# Tuning a minibinder against a YpoC family protein

The target is a YpoC family protein from Aquibacillus.

Target sequence: MFDKGKQYIAEWKRSKDTIATLYNERKYKDAVEPMLQQVTAFKKALYEVNKKNDSSRETFQSDVKDFSYKPMNVTDRVTFIEENPEQYHCYIQLNELFMELEKIYARAEIMEARNS

Starting binder: DEEEEDREDLESFLKWIRFFRRRRRAEDAGLTVEEKIKRVKSIIRIVEATFRGLSEFMPVSPAVKKAYKAYIAELRAELRRLKEELRRELQ

Structure prediction before any mutation:
Amino acid sequence: MFDKGKQYIAEWKRSKDTIATLYNERKYKDAVEPMLQQVTAFKKALYEVNKKNDSSRETFQSDVKDFSYKPMNVTDRVTFIEENPEQYHCYIQLNELFMELEKIYARAEIMEARNS
Amino acid sequence: DEEEEDREDLESFLKWIRFFRRRRRAEDAGLTVEEKIKRVKSIIRIVEATFRGLSEFMPVSPAVKKAYKAYIAELRAELRRLKEELRRELQ
């Protein structure tokens, strides 16, 4: 259960150092596409753990209101990264979000085991 | 040039601060004092974690460090004000 989200988290862990190097070398434009791809993966994993579908009719901000498993301030944190992916500290923020998501997945799996 | 890089880093950090400041002001609609306290505490944790991460991966200019300390002080002052407001509501 939650297999795709775990794969997204593992993929972030594998690729994050390469992305960090781009920012450290001031190659901000080169970081934009991989960062946006990883934010999309983060959001997909967040929907999965909450057993919700990403409807084209609703915004992320609106959907998150119904999520039981979410990082604090997740809407603001994700929105800033999506609007400003060239900003060097966005890497740090996205890494924090993925670390929080990994803990959320561990908690959610425990809760699923108890309800089975 | 190192000075230009430091200026760019400062502007990036300030843009992030201003974004969160604007979003916090918008929170006033419909939030209780207790909810506002929780949000400010969360922002403090996020900002502290971000600065720690930056310090571990990149050189941090004195200007960025000064901006960080000033913003944390602003947030902690806001937190004190909200806690006092909550105390008055409970009396």

Every structure here, and every gain, loss or tie in binding, is a computed estimate rather than a measurement.

## 1. Binder Asp9 and Ala49

First come p.Asp9Trp and p.Ala49Asn. Predicted affinity: greatly worsened. On the binder's first helix, Trp9 still touches target Tyr88 but cannot replace aspartate's salt bridge to target Arg26. On the second helix, Asn49 meets target Glu96, while the binder's Ile46, Phe57 and Met58 lose contacts. The starting design remains the incumbent.

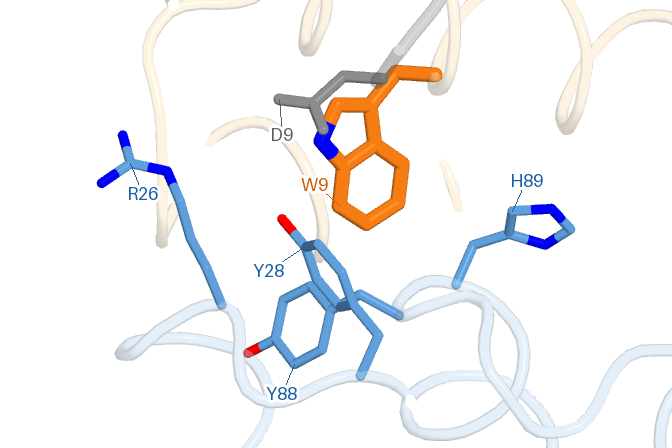
The p.Asp9Trp site beside target Arg26 and Tyr88, with the old side chain gray, the new one orange and target residues blue. Dashes in these pictures mark polar contacts in a single prediction; the discussion ignores those that don't recur across predictions.

## 2. Binder Asp9 and Trp16

Judged against the incumbent, p.Asp9Glu with p.Trp16Phe confers greatly diminished predicted binding. Glu9 keeps the charge but finds no steady partner, so reach may matter too. The smaller Phe16 ring retains target Phe80 and Gln93 but loses His89. Neither substitution is kept.

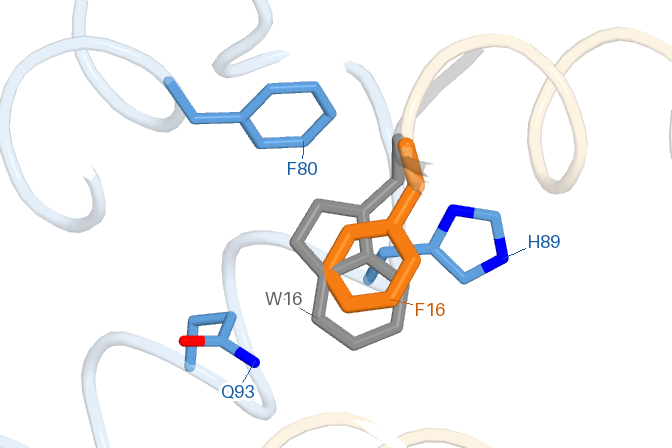
The p.Trp16Phe site with target Phe80, His89 and Gln93.

## 3. Binder Asp9 and Lys15

In the p.Asp9Glu, p.Lys15Tyr variant, modelled binding is weaker than in the incumbent. Glu9 again lets go of target Arg26 and Tyr88. Tyr15 trades lysine's hydrogen bond to target Asn84 for packing against Phe80. Either lost polar contact could contribute, and the pair is dropped.

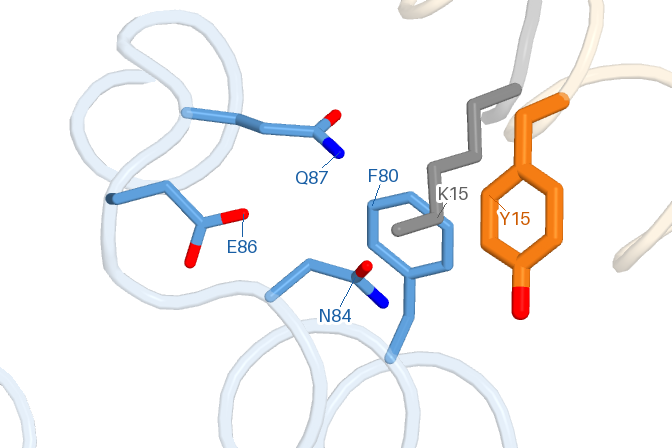
The p.Lys15Tyr site with target Phe80 and Asn84.

## 4. Binder Trp16 and Phe19

Next are p.Trp16Thr and p.Phe19Trp. Predicted affinity: worsened. Thr16 hydrogen-bonds to target His89 but no longer packs against it or Gln93. Trp19 leaves target Asp76 and gains a hydrogen bond to Glu83. The new bonds apparently fail to repay the lost packing, and the incumbent stays.

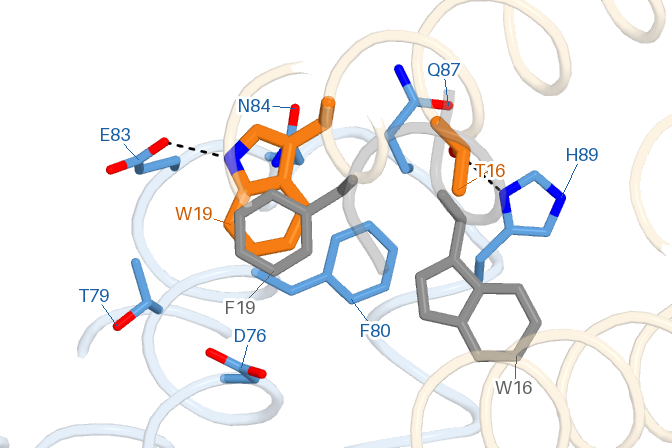
The p.Phe19Trp and p.Trp16Thr sites with target Asp76, Phe80, Glu83 and His89.

## 5. Binder Ser12 and Phe57

Compared with the incumbent, p.Ser12Leu with p.Phe57Met is predicted to diminish binding. Leucine lacks the hydroxyl that lets serine bond to target Gln87 and His89, and merely rests against Gln87. Flexible Met57 keeps target Tyr91 and reaches Ala20 and Tyr88, but loses Ile92. Both are set aside.

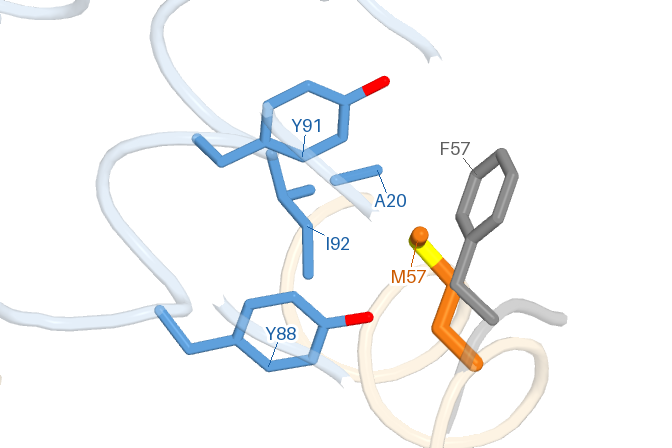
The p.Phe57Met site with target Ala20, Tyr88, Tyr91 and Ile92.

## 6. Binder Arg45 and Ala49

In the p.Arg45Tyr, p.Ala49Tyr variant, computed binding is about as strong as in the incumbent. The original residues hardly reach the target. Tyr45 now hydrogen-bonds to target Glu96, while Tyr49 bonds to target Arg77 and lies against Ile92, Gln93 and Glu96. These added contacts leave the tie unexplained, and the incumbent stands.

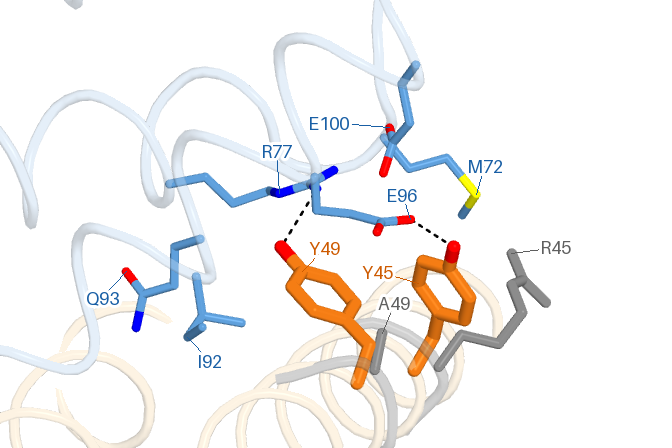
The p.Ala49Tyr and p.Arg45Tyr sites with target Arg77, Ile92, Gln93 and Glu96.

## 7. Binder Glu8 and Ser12

Now come p.Glu8Val and p.Ser12Ala. Predicted affinity: worsened. Glu8 only grazes target Tyr28, and valine finds no lasting contact. Ala12 touches target Gln87 but gives up serine's hydrogen bonds, and the binder's Asp9 loses its salt bridge. This thinner polar network may be the cost, and neither change is kept.

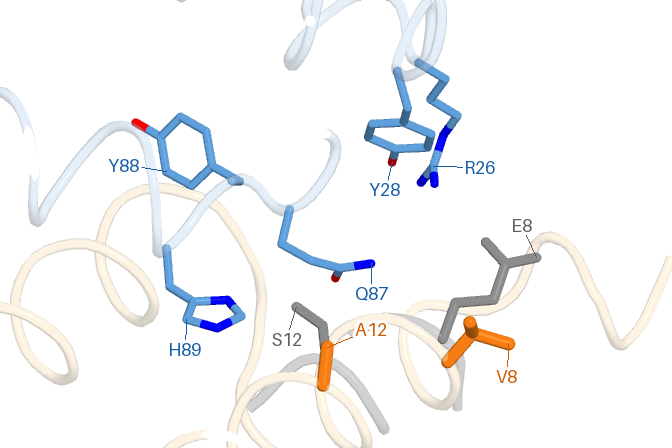
The p.Ser12Ala and p.Glu8Val sites with target Tyr28, Gln87 and His89.

## 8. Binder Trp16 and Phe19

Set against the incumbent, p.Trp16Gln with p.Phe19Tyr confers diminished predicted binding. Gln16 hydrogen-bonds to target Gln93 but loses the packing on His89. Tyr19 retains target Asp76 and Phe80 while releasing Thr79. The pair is dropped. Each replacement of Trp16 so far accompanies a loss, suggesting that its broad ring matters, though none is tested alone.

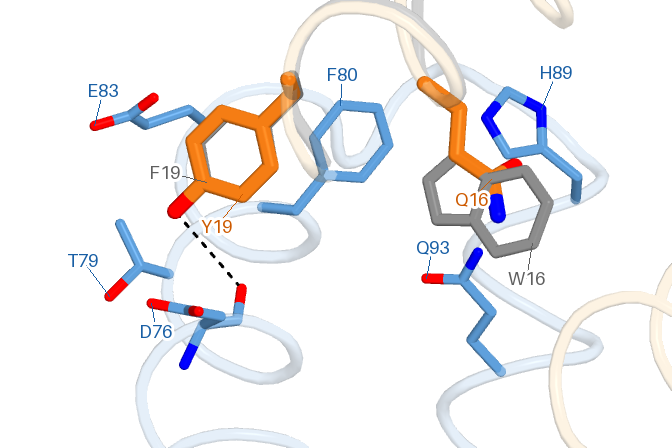
The p.Phe19Tyr and p.Trp16Gln sites with target Asp76, Phe80, His89 and Gln93.

## 9. Binder Thr50

In the p.Thr50Phe variant, modelled binding is weaker than in the incumbent. Where threonine on the second helix just brushes the target, phenylalanine presses on target His89 and Ile92. The binder's Trp16 loses its own hold on His89, so the new ring plausibly crowds out a useful contact. Threonine stays.

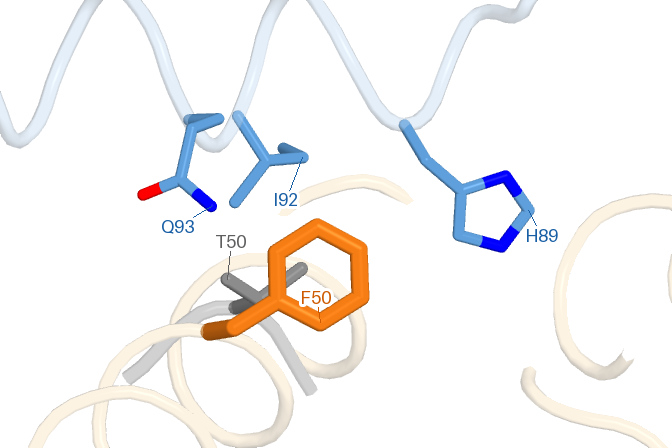
The p.Thr50Phe site with target His89, Ile92 and Gln93.

## 10. Binder Leu54

The next substitution is p.Leu54Met. Predicted affinity: improved. Methionine keeps leucine's packing on target Tyr88 and His89 but drops Ile92, and the binder's Ser12 loses its bond to target Gln87. The contacts alone do not explain the gain, though an unbranched, flexible side chain may settle more comfortably against these rings. This variant becomes the incumbent.

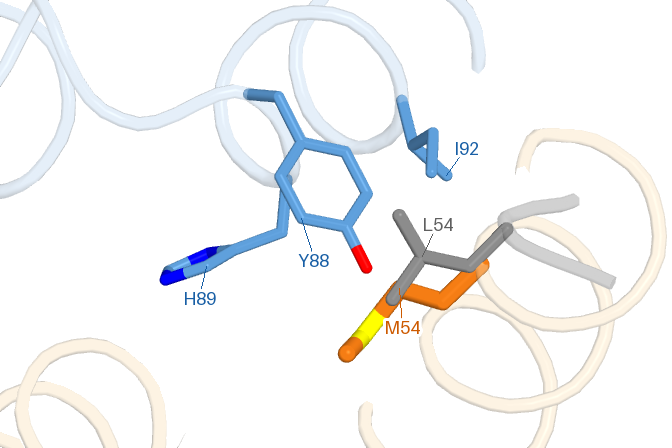
The p.Leu54Met site with target Tyr88, His89 and Ile92.

## 11. Binder Ser12 and Phe19

Judged against the incumbent, p.Ser12Gly with p.Phe19Tyr confers improved predicted binding. Serine, by now just resting on target Gln87, gives way to a glycine whose backbone hydrogen-bonds to target His89. Having no side chain may let the helix approach more closely. Tyr19 again holds target Asp76 and Phe80 without Thr79. Both carry forward, and the credit cannot be divided.

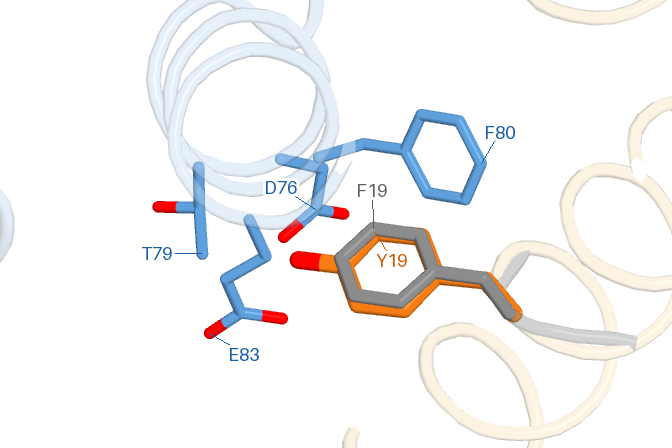
The p.Phe19Tyr site with target Asp76, Thr79 and Phe80.

## 12. Binder Glu8 and Met58

In the p.Glu8Arg, p.Met58Arg variant, computed binding is stronger than in the incumbent. Arg8 lies against target Tyr28, which glutamate only skims, and the binder's Glu5 gains packing and a hydrogen bond there. In the loop after the second helix, Arg58 preserves methionine's contact with target Tyr88. Arginine's flat, charged tip generally suits aromatic rings, which may help. Both join the incumbent.

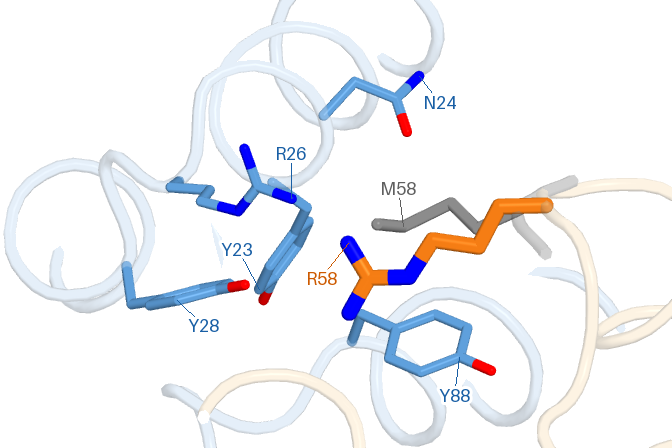
The p.Met58Arg site with target Asn24, Tyr28 and Tyr88.

## 13. Binder Ala49 and Phe57

Next are p.Ala49Ile and p.Phe57Tyr. Predicted affinity: worsened. Ile49 turns a glancing touch on target Glu96 into packing. Tyr57 hydrogen-bonds to the backbone of target Tyr23 but loses phenylalanine's contacts with Ala20, Tyr91 and Ile92. Its hydroxyl may draw the ring out of that hydrophobic patch. The incumbent holds.

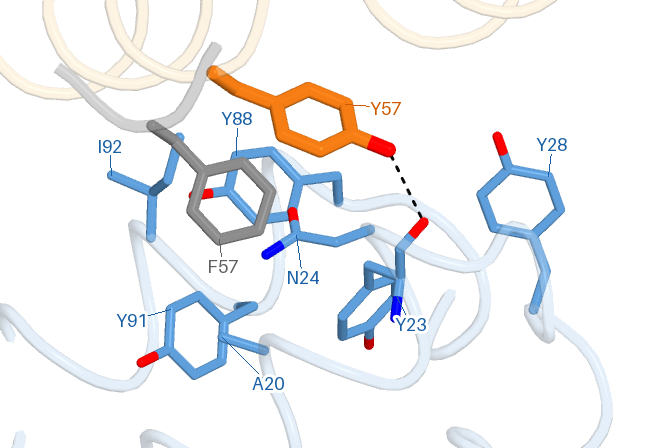
The p.Phe57Tyr site with target Ala20, Tyr23, Tyr91 and Ile92.

## 14. Binder Thr50

Relative to the incumbent, p.Thr50Val confers no clear change in predicted binding. Threonine by now packs on target Gln93 and hydrogen-bonds to Glu96. The similarly shaped valine keeps only the packing, suggesting that size matters more here than those bonds. Threonine is retained.

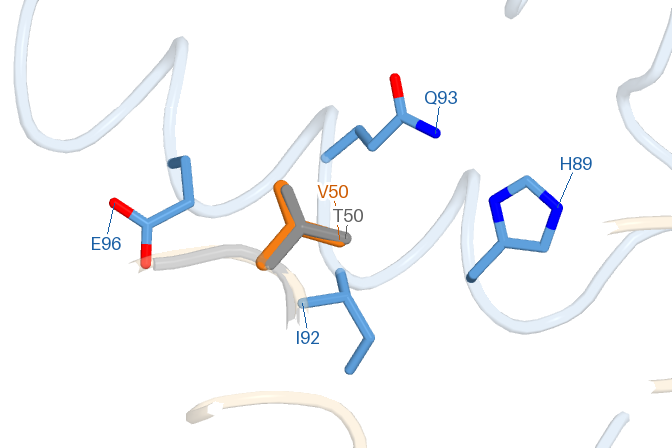
The p.Thr50Val site with target Gln93 and Glu96.

## 15. Binder Arg8 and Thr50

In the p.Arg8Glu, p.Thr50Val variant, modelled binding roughly matches the incumbent's. Val50 behaves as before, while the binder's Glu8 and Glu5 no longer pack on target Tyr28. Since valine alone is neutral, Arg8 looks dispensable, which indirectly points to Arg58 for the gain in step 12. The incumbent is unchanged.

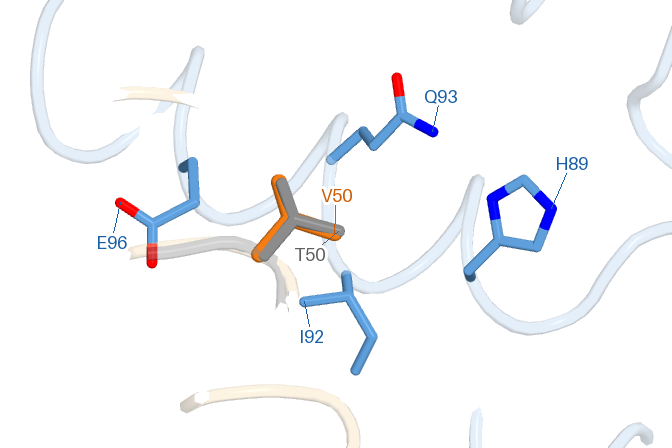
The p.Thr50Val site with target His89, Ile92, Gln93 and Glu96.

## 16. Binder Glu5 and Glu27

Now come p.Glu5Leu and p.Glu27Asp. Predicted affinity: roughly maintained. Leu5 still touches target Arg26 but gives up the salt bridge and all contact with Tyr28. Asp27, like glutamate, leaves a negative charge near target Asp76. The lost bonds seem to count for little, and the incumbent stays.

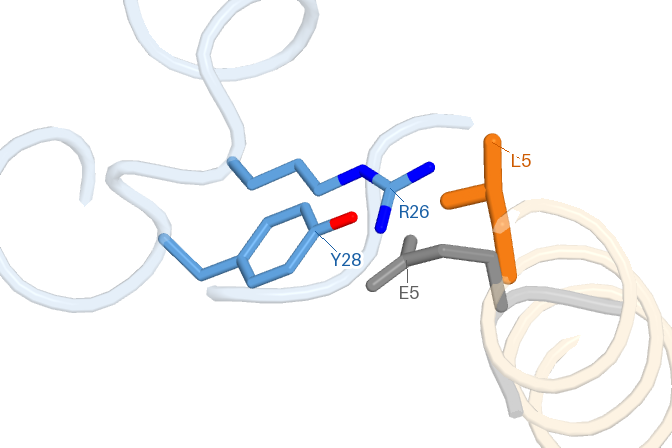
The p.Glu5Leu site with target Arg26 and Tyr28.

## 17. Binder Phe20 and Arg23

Against the incumbent, p.Phe20Leu with p.Arg23Lys leaves predicted binding about the same. Phe20 now scarcely meets target Asp76 and Arg77, so leucine has little to lose. Lys23 packs on Asp76 without arginine's salt bridge, but the binder's Arg39 forms one instead, perhaps compensating. Neither substitution is adopted.

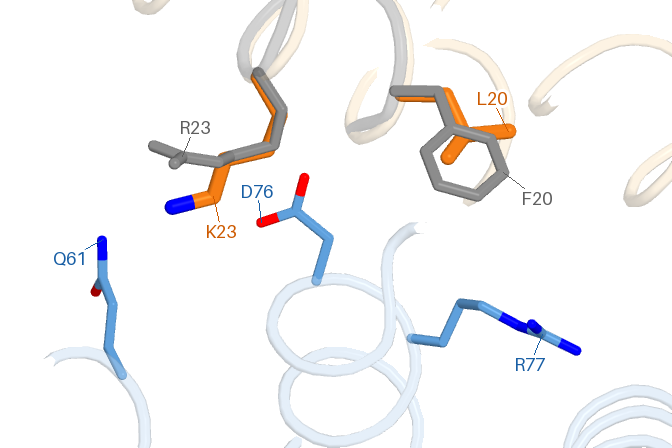
The p.Arg23Lys and p.Phe20Leu sites with target Asp76 and Arg77.

## 18. Binder Asp9 and Tyr19

In the p.Asp9Lys, p.Tyr19Phe variant, computed binding is weaker than in the incumbent. Lys9 keeps contact with target Tyr88 but brings positive charge toward target Arg26, which loses its salt bridge to the binder's Glu5. Phe19 regains target Thr79 but forfeits tyrosine's hydrogen bond to the Asp76 backbone. The binder's Gly12 and Trp16 also lose hydrogen bonds. Either substitution could be responsible, and both are dropped.

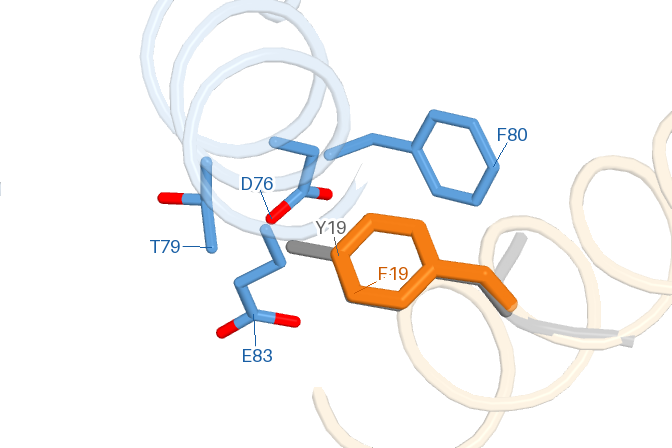
The p.Tyr19Phe site with target Asp76, Thr79 and Phe80.

## What this target wants

The best design comes from step 12 and carries p.Glu8Arg, p.Ser12Gly, p.Phe19Tyr, p.Leu54Met and p.Met58Arg. It is predicted to bind far better than the start, with a confidently modelled interface.

Final binder: DEEEEDRRDLEGFLKWIRYFRRRRRAEDAGLTVEEKIKRVKSIIRIVEATFRGMSEFRPVSPAVKKAYKAYIAELRAELRRLKEELRRELQ

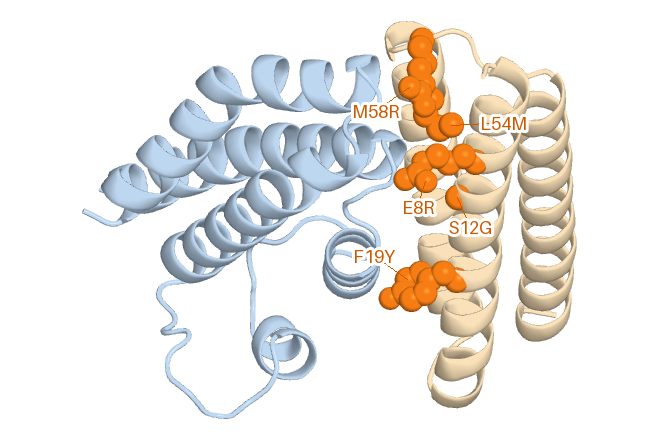
The final complex, with the target pale blue, the binder pale orange and side chains that differ from the start as orange spheres.

On the binder's first helix, the predictions favor a broad Trp16 across target Phe80, His89 and Gln93, and Tyr19 bonding to the backbone of target Asp76. They also favor a short, acidic Asp9, a tiny Gly12 beside target His89, and Lys15 bonding to target Asn84. These preferences all rest on paired substitutions.

On the second helix and its loop, they favor flexible Met54 against target Tyr88 and His89, the only gain isolated by a single substitution. Phe57 suits the hydrophobic patch around target Tyr91 and Ile92, and Arg58 appears to suit target Tyr88. Position 50 does best with a compact threonine or valine.

Binder positions 5, 8, 20 and 45 look more forgiving. The changes to avoid, on these predictions, are a bulky ring at 50, shrinking Trp16, and replacing Asp9 or Phe57. An added contact is worth little if it displaces one that already fits.